# Mutating a minibinder against a Mesorhizobium DUF6841 protein

The target was a DUF6841 domain-containing protein from Mesorhizobium, possibly one domain of a longer chain.

Target sequence: MVARADVRKFFKAYEKVYNDAIADTVDPNDVADMYSAGFVSVTPAAVMVGENGQQLKAIMKKGFEAYRALGSKRMTCKDVSVTPIDQDHCVAEVSWSGDYERKDGSPVTIDFAINYLVEKRDGKLKVFGWISGDEQAEFRKHGLL

The binder had 71 residues, with three helices and a short strand at the interface.

Starting sequence: SEVEKILEKFKNDLADVAREFLKKGEKFEAESKDGIIELTKEPDTEEDIQKMAYDIMQAFIPVEKILKALN

Modelled complex:
């Protein structure tokens, strides 16, 4: 049974992994352990299927390098809204708040939400999919911005 | 801008990751429906690789929000 409290705890651990990663102190296996063996990633632009292996580790390494270069200082899990599906699956809508430092030293916060597909497998929670949105990327793609 | 250059570098790094796994004969799978590129064995063009890299970047970074806030 996927308990709401366990999902919230899982995303606090997910938050810690991110923050260790931008501080360049993360164990890559701790990043990989947040994900199932296979996963689906969905944006307005694409549906992508991936495997939790060397490809994901390489992508995540480059992603954390990019976040550090952009000035990311802290990611905070503000809220987790859980919608059960069955005994071993749920959707978790997580509200993230990212704190950045601009090149001039001024702070800025970027808020966004992601819907995660979460499974319980062998007593552990894993992300097996996520749906992220960037409505203005769609506008730019269609020439509306 | 510096933010745009950082994001462009990230996209290019992702394209390099894709090329590296394709060289090894490993599949780097992305399925396309209505503008999503399917990468089964070999991408047809450099454009396909670049689009896939951009799509992967959007899956991991909130690109538009970053551009608005940091640019």
């Amino acid at each position: 049974m996927v308990a709401r409290a366990d999902v919230r705890k899982f995303f606090k651990a997910y938050e810690k992994v991110y923050n260790d990663a931008i501080a360049d102190t993360v164990d890559p296996n701790d990043v990989a352990d947040m994900y199932s063996a296979g996963f689906v990633s969905v944006t307005p632009a694409a549906v992508m299927v991936g495997e939790n292996g060397q490809q994901l580790k390489a992508i995540m390494k480059k992603g954390f390098e990019a976040y550090r270069a952009l000035g990311s200082k802290r990611m905070t899990c503000k809220d987790v809204s859980v919608t059960p599906i069955d005994q071993d699956h749920c959707v978790a809508e997580v509200s993230w708040s990212g704190d950045y430092e601009r090149k001039d030293g001024s702070p800025v916060t970027i808020d966004f939400a992601i819907n995660y597909l979460v499974e319980k497998r062998d007593g552990k929670l894993k992300v097996f999919g996520w749906i992220s949105g960037d409505e203005q990327a769609e506008f730019r793609k269609h020439g509306l911005l | 801008s510096e933010v745009e250059k950082i994001l462009e570098k990230f996209k290019n790094d992702l394209a390099d990751v894709a090329r590296e796994f394709l060289k090894k004969g490993e599949k780097f799978e992305a399925e396309s429906k209505d503008g999503i590129i399917e990468l089964t064995k070999e991408p047809d063009t450099e454009e396909d690789i670049q689009k896939m890299a951009y799509d992967i970047m959007q899956a991991f970074i909130p690109v538009e929000k970053i551009l608005k806030a940091l640019n």

The site comprised the target's helical stretch from Q54 to L70, an exposed strand around V47, and strands carrying Y100, I110, F112 and W130. All structures and binding outcomes here were computed, not measured. Each design was made from the best so far, called the baseline. Residues are the binder's unless assigned to the target.

## Design 1: V to A at position 63, K to R at position 65

Once these mutations were made, the binder was predicted to grip more loosely than the baseline. Position 63 had no steady contact with either side chain. In helix 3, R65 gained a salt bridge to target E135, but both it and P62 lost contact with target F112. The new charge pair may not have repaid that lost packing.

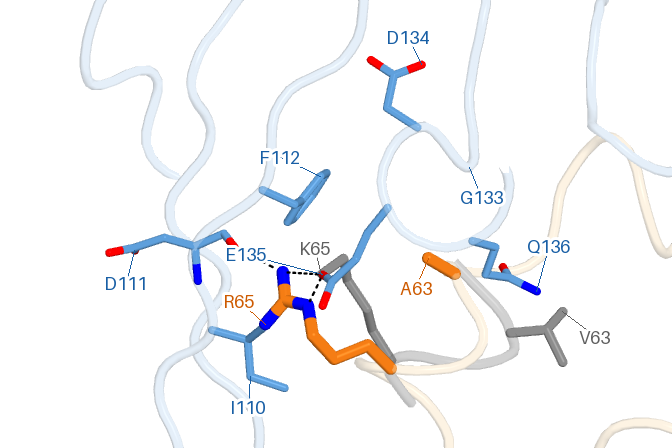
Positions 63 (V to A) and 65 (K to R) with target I110, F112 and E135; old side chains are gray, new ones orange and target residues blue. Only one of the repeated predictions is pictured each time, with dashes for its possible hydrogen bonds; a bond that most other predictions lack is treated as absent in the text.

## Design 2: F to Y at position 21, L to I at position 70

This variant performed far worse than the baseline in prediction, with no reliable placement on the target. F21 in helix 1 had lain against target Q54 and Q55, and L70 in helix 3 against target Y100 and I110. Either the added hydroxyl or the altered branching could have spoiled the fit.

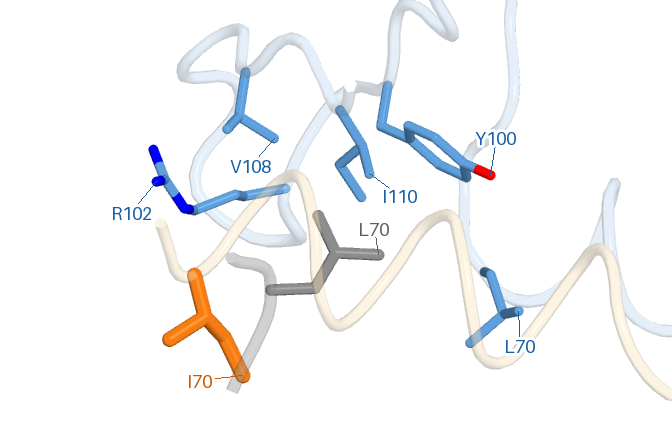
L to I at position 70, overlaid on the baseline pose near target Y100 and I110.

## Design 3: F to S at position 10, E to D at position 26

These substitutions sharply reduced predicted affinity and left the binding mode uncertain. Loop residue E26 had made no steady contact, whereas F10 had covered target K62, G63 and A66. Small, polar serine probably could not replace a ring lying over such small residues as glycine and alanine.

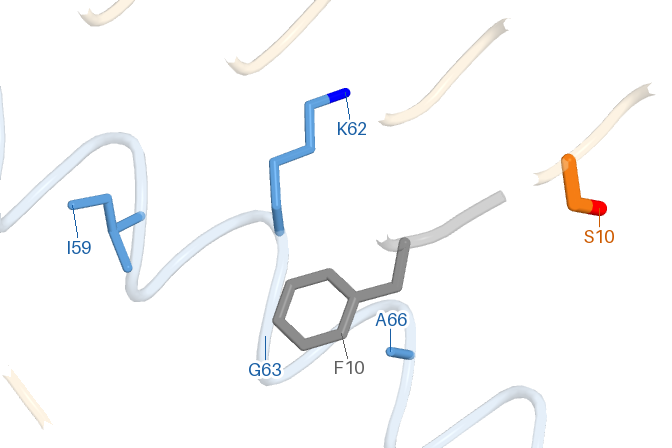
F to S at position 10, overlaid on the baseline pose near target K62, G63 and A66.

## Design 4: D to E at position 13, F to T at position 21, I to R at position 66

Predicted recognition was far poorer than the baseline's, and no trustworthy complex emerged. E13 preserved a negative charge that had sat near target E65, T21 removed a ring, and R66 put a charge where isoleucine had touched target L70. Their effects could not be separated.

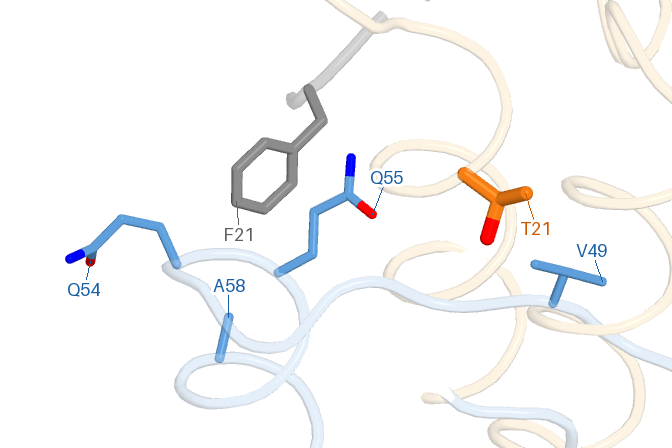
F to T at position 21, overlaid on the baseline pose near target Q54 and Q55.

## Design 5: E to K at position 2, I to T at position 61

With these mutations present, the modelled hold loosened greatly, leaving no dependable pose. E2 had rested on target K103, which lysine might repel. Loop residue I61 had met target Y67, a ring probably less suited to polar threonine.

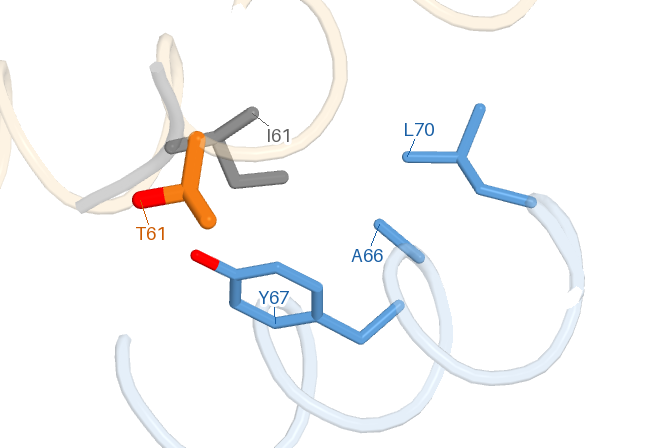
I to T at position 61, overlaid on the baseline pose near target Y67 and L70.

## Design 6: Y to D at position 54, D to S at position 55, E to L at position 64

Once all three were made, the predicted grip was far looser and the placement unresolved. In helix 2, Y54 had grazed target A137 and D55 had touched target A46. E64 had formed a salt bridge with target R140, which leucine cannot do, although any of the mutations could have been responsible. The starting design remained the baseline.

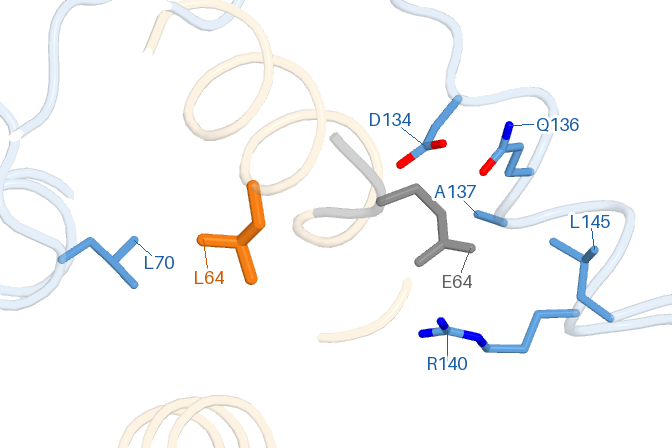
E to L at position 64, overlaid on the baseline pose near target Q136, A137 and R140.

## Design 7: E to K at position 29, I to M at position 61

This variant was predicted to outperform the baseline, and replaced it. Strand position 29 only brushed the target before and after. M61 kept the contact with target Y67 and also reached target L70, while F60 traded target I59 and W130 for target G63 and F64. Flexible, nonpolar methionine plausibly fitted this patch better.

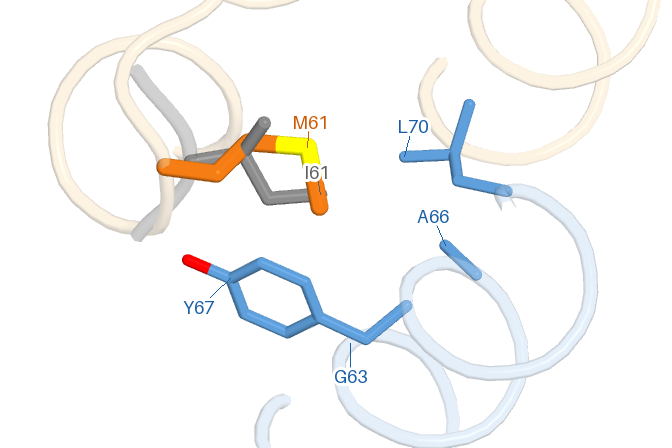
I to M at position 61, with target Y67 and L70.

## Design 8: E to I at position 31, D to T at position 44, D to F at position 55

Together these substitutions greatly enhanced predicted affinity, and all were carried forward. I31 retained the backbone hydrogen bond to target V47, and loop position 44 still had no steady contact. F55 covered target A46 and M48, as aspartate had, and added target A45. A ring probably suited this nonpolar patch, though shedding three negative charges may also have helped.

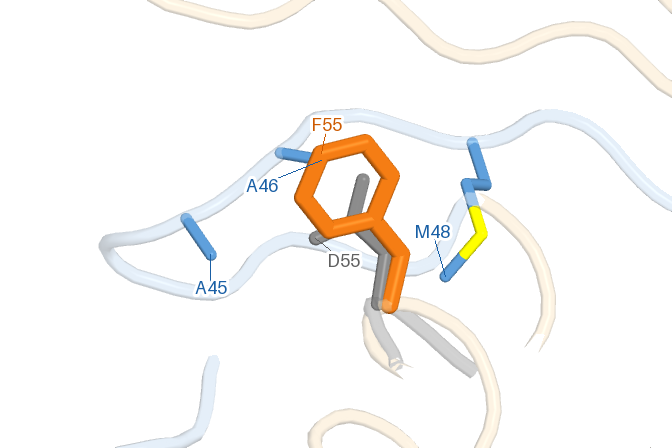
D to F at position 55, with target A45, A46 and M48.

## Design 9: V to I at position 17, Q to G at position 58

Modelled recognition was far poorer than the baseline's. In helix 1, I17 reached beyond target A58 to target I59 and K62. Position 58 made only glancing contacts either way, but the binder shifted and F60 lost target F64. Glycine, which favors flexibility, may have destabilized helix 2.

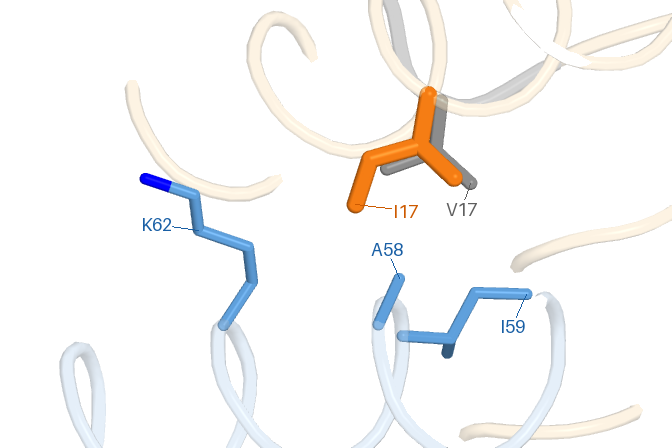
V to I at position 17, with target A58, I59 and K62.

## Design 10: V to I at position 17, P to K at position 43

With this pair present, the predicted hold tightened, and the design became the baseline. I17 again extended to target I59 and K62, and K65 gained a hydrogen bond to the backbone of target D111. Loop position 43 had no steady contact before or after. The larger isoleucine plausibly filled space along the target helix, which pointed to glycine as the liability in design 9.

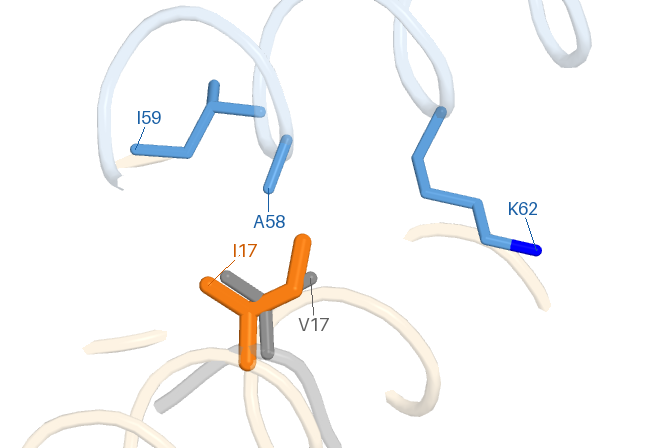
V to I at position 17, beside target A58, I59 and K62.

## Design 11: F to H at position 28, A to W at position 69

The predicted grip was about as tight as the baseline's, which was retained. On the strand, H28 exchanged packing against target Q55 for a hydrogen bond, while E26 lost its own bond to that residue. W69, despite its bulk, merely preserved alanine's contacts with target R102 and I110.

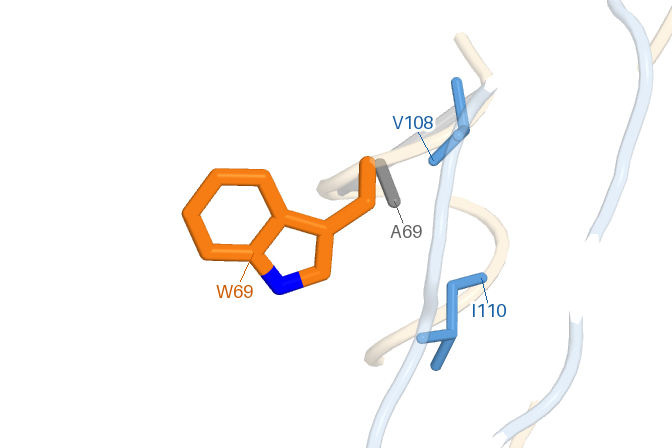
A to W at position 69, with target V108 and I110.

## Design 12: I to L at position 6, S to A at position 32

This variant performed on par with the baseline in prediction and was not kept. L6 met target A69 and L70 as its isomer had, and loop position 32 still only skimmed target A45 and A46.

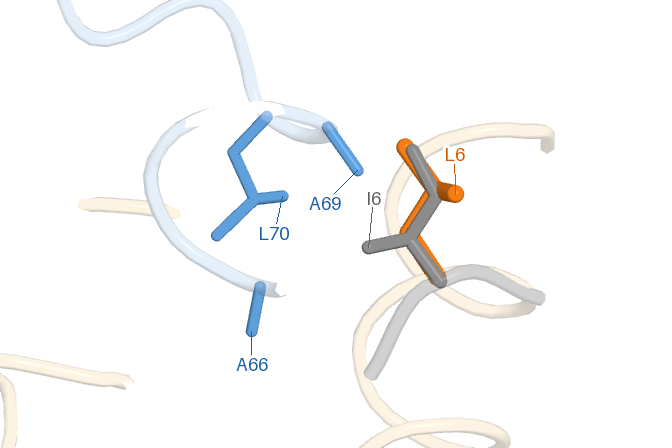
I to L at position 6, with target A66, A69 and L70.

## Design 13: A to S at position 59, K to R at position 65

These substitutions were neutral for predicted affinity and were set aside. S59 kept the hydrogen bond to target W130, which used the backbone. R65 again lost target F112, so that loss alone seemed insufficient to explain design 1.

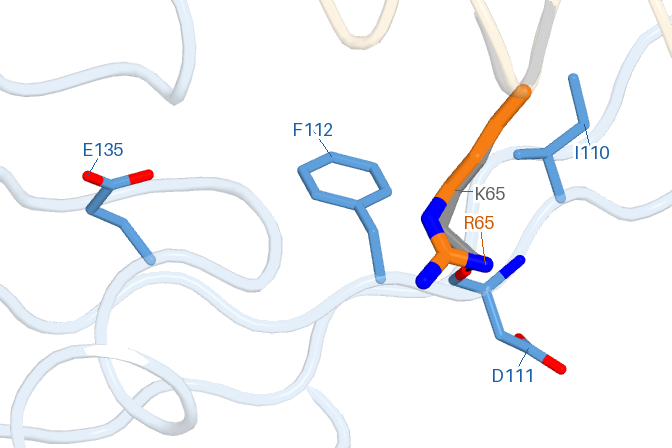
K to R at position 65, with target I110, D111 and F112.

## Design 14: A to R at position 30, Q to H at position 58, A to M at position 69

Computed recognition roughly equalled that of the baseline, which stayed. R30 added target A46 to its contact with target M48, and M69 reproduced alanine's contacts. The formerly peripheral position 58 now hydrogen-bonded to target S132 and E135 and lay against target E138 and F139. The contacts did not explain why this brought no gain.

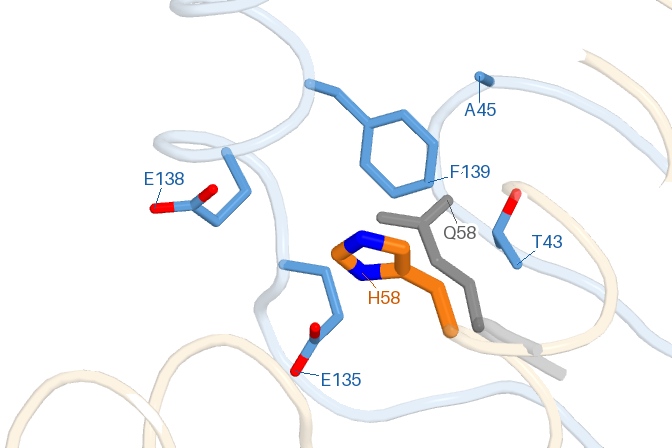
Q to H at position 58, with target E135, E138 and F139.

## Design 15: P to F at position 62, K to Q at position 65, L to P at position 70

With these mutations, the modelled hold loosened, so they were dropped. F62 left target F112 for target Y67, L70 and Y100. Q65 lost target D111 and F112 but reached target F139. P70 bonded through its backbone to target R102 but gave up leucine's packing on target L70, Y100 and V108. Proline may also have distorted the end of helix 3.

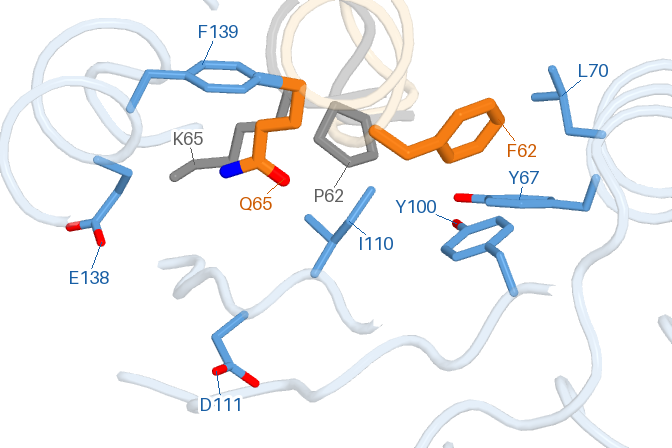
P to F at position 62 and K to Q at position 65, with target Y67, Y100, I110 and F139.

## Design 16: I to V at position 6, I to L at position 31, F to W at position 60

Once these were made, the predicted grip was about unchanged, and the baseline stood. V6 added target A66, and L31 kept the backbone bond to target V47. W60 exchanged packing on target G63, F64 and Y67 for target Y35, F39, L56, I59 and W130. This hydrophobic region apparently accommodated either ring.

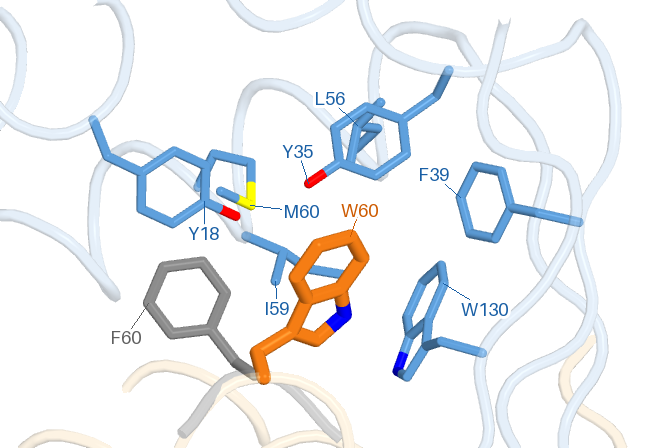
F to W at position 60, with target Y35, F39, L56 and W130.

## Design 17: K to E at position 29, Q to M at position 58, K to R at position 68

This variant was predicted to match the baseline and was not adopted. Positions 29 and 58 stayed marginal, while R68 in helix 3 newly touched target Q136 and E138. The tolerated return to E29 suggested that M61 had driven the gain in design 7.

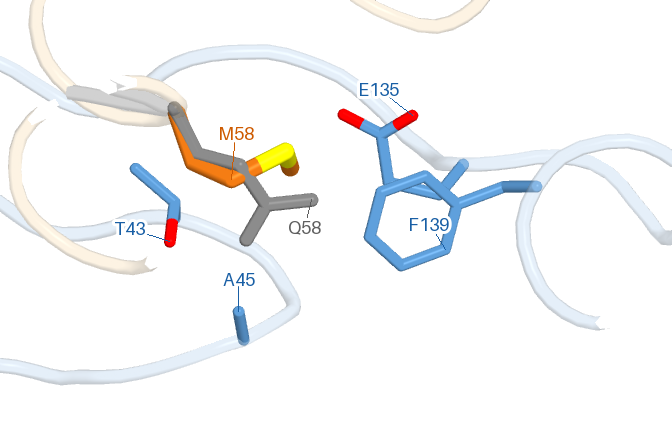
Q to M at position 58, with target T43, A45 and E135.

## What the target asks of a binder

Design 10 was the best overall, with a confidently modelled interface and predicted binding far better than at the start. It combined I17, K29, I31, K43, T44, F55 and M61.

Final sequence: SEVEKILEKFKNDLADIAREFLKKGEKFKAISKDGIIELTKEKTTEEDIQKMAYFIMQAFMPVEKILKALN

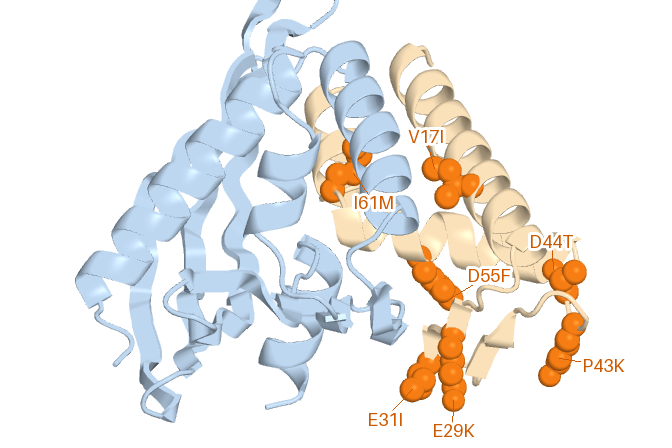
The final complex, with the target pale blue, the binder pale orange and side chains differing from the start as orange spheres.

The predictions favored broad nonpolar packing. Along the target helix, this meant rings at positions 10 and 21, isoleucine at 17, an aromatic residue at 60 and methionine at 61. They also favored phenylalanine at 55 over target A45, A46 and M48, proline at 62 against target F112, and leucine at 70 beside target Y100. Backbone hydrogen bonds from positions 31, 59 and 69 persisted with different side chains, and extra polar contacts brought no evident gain.

The predictions argued against small polar residues at 10, 21 or 61, arginine at 66, glycine at 58 and proline at 70. Each was tested alongside other mutations, so these cautions remain inferences.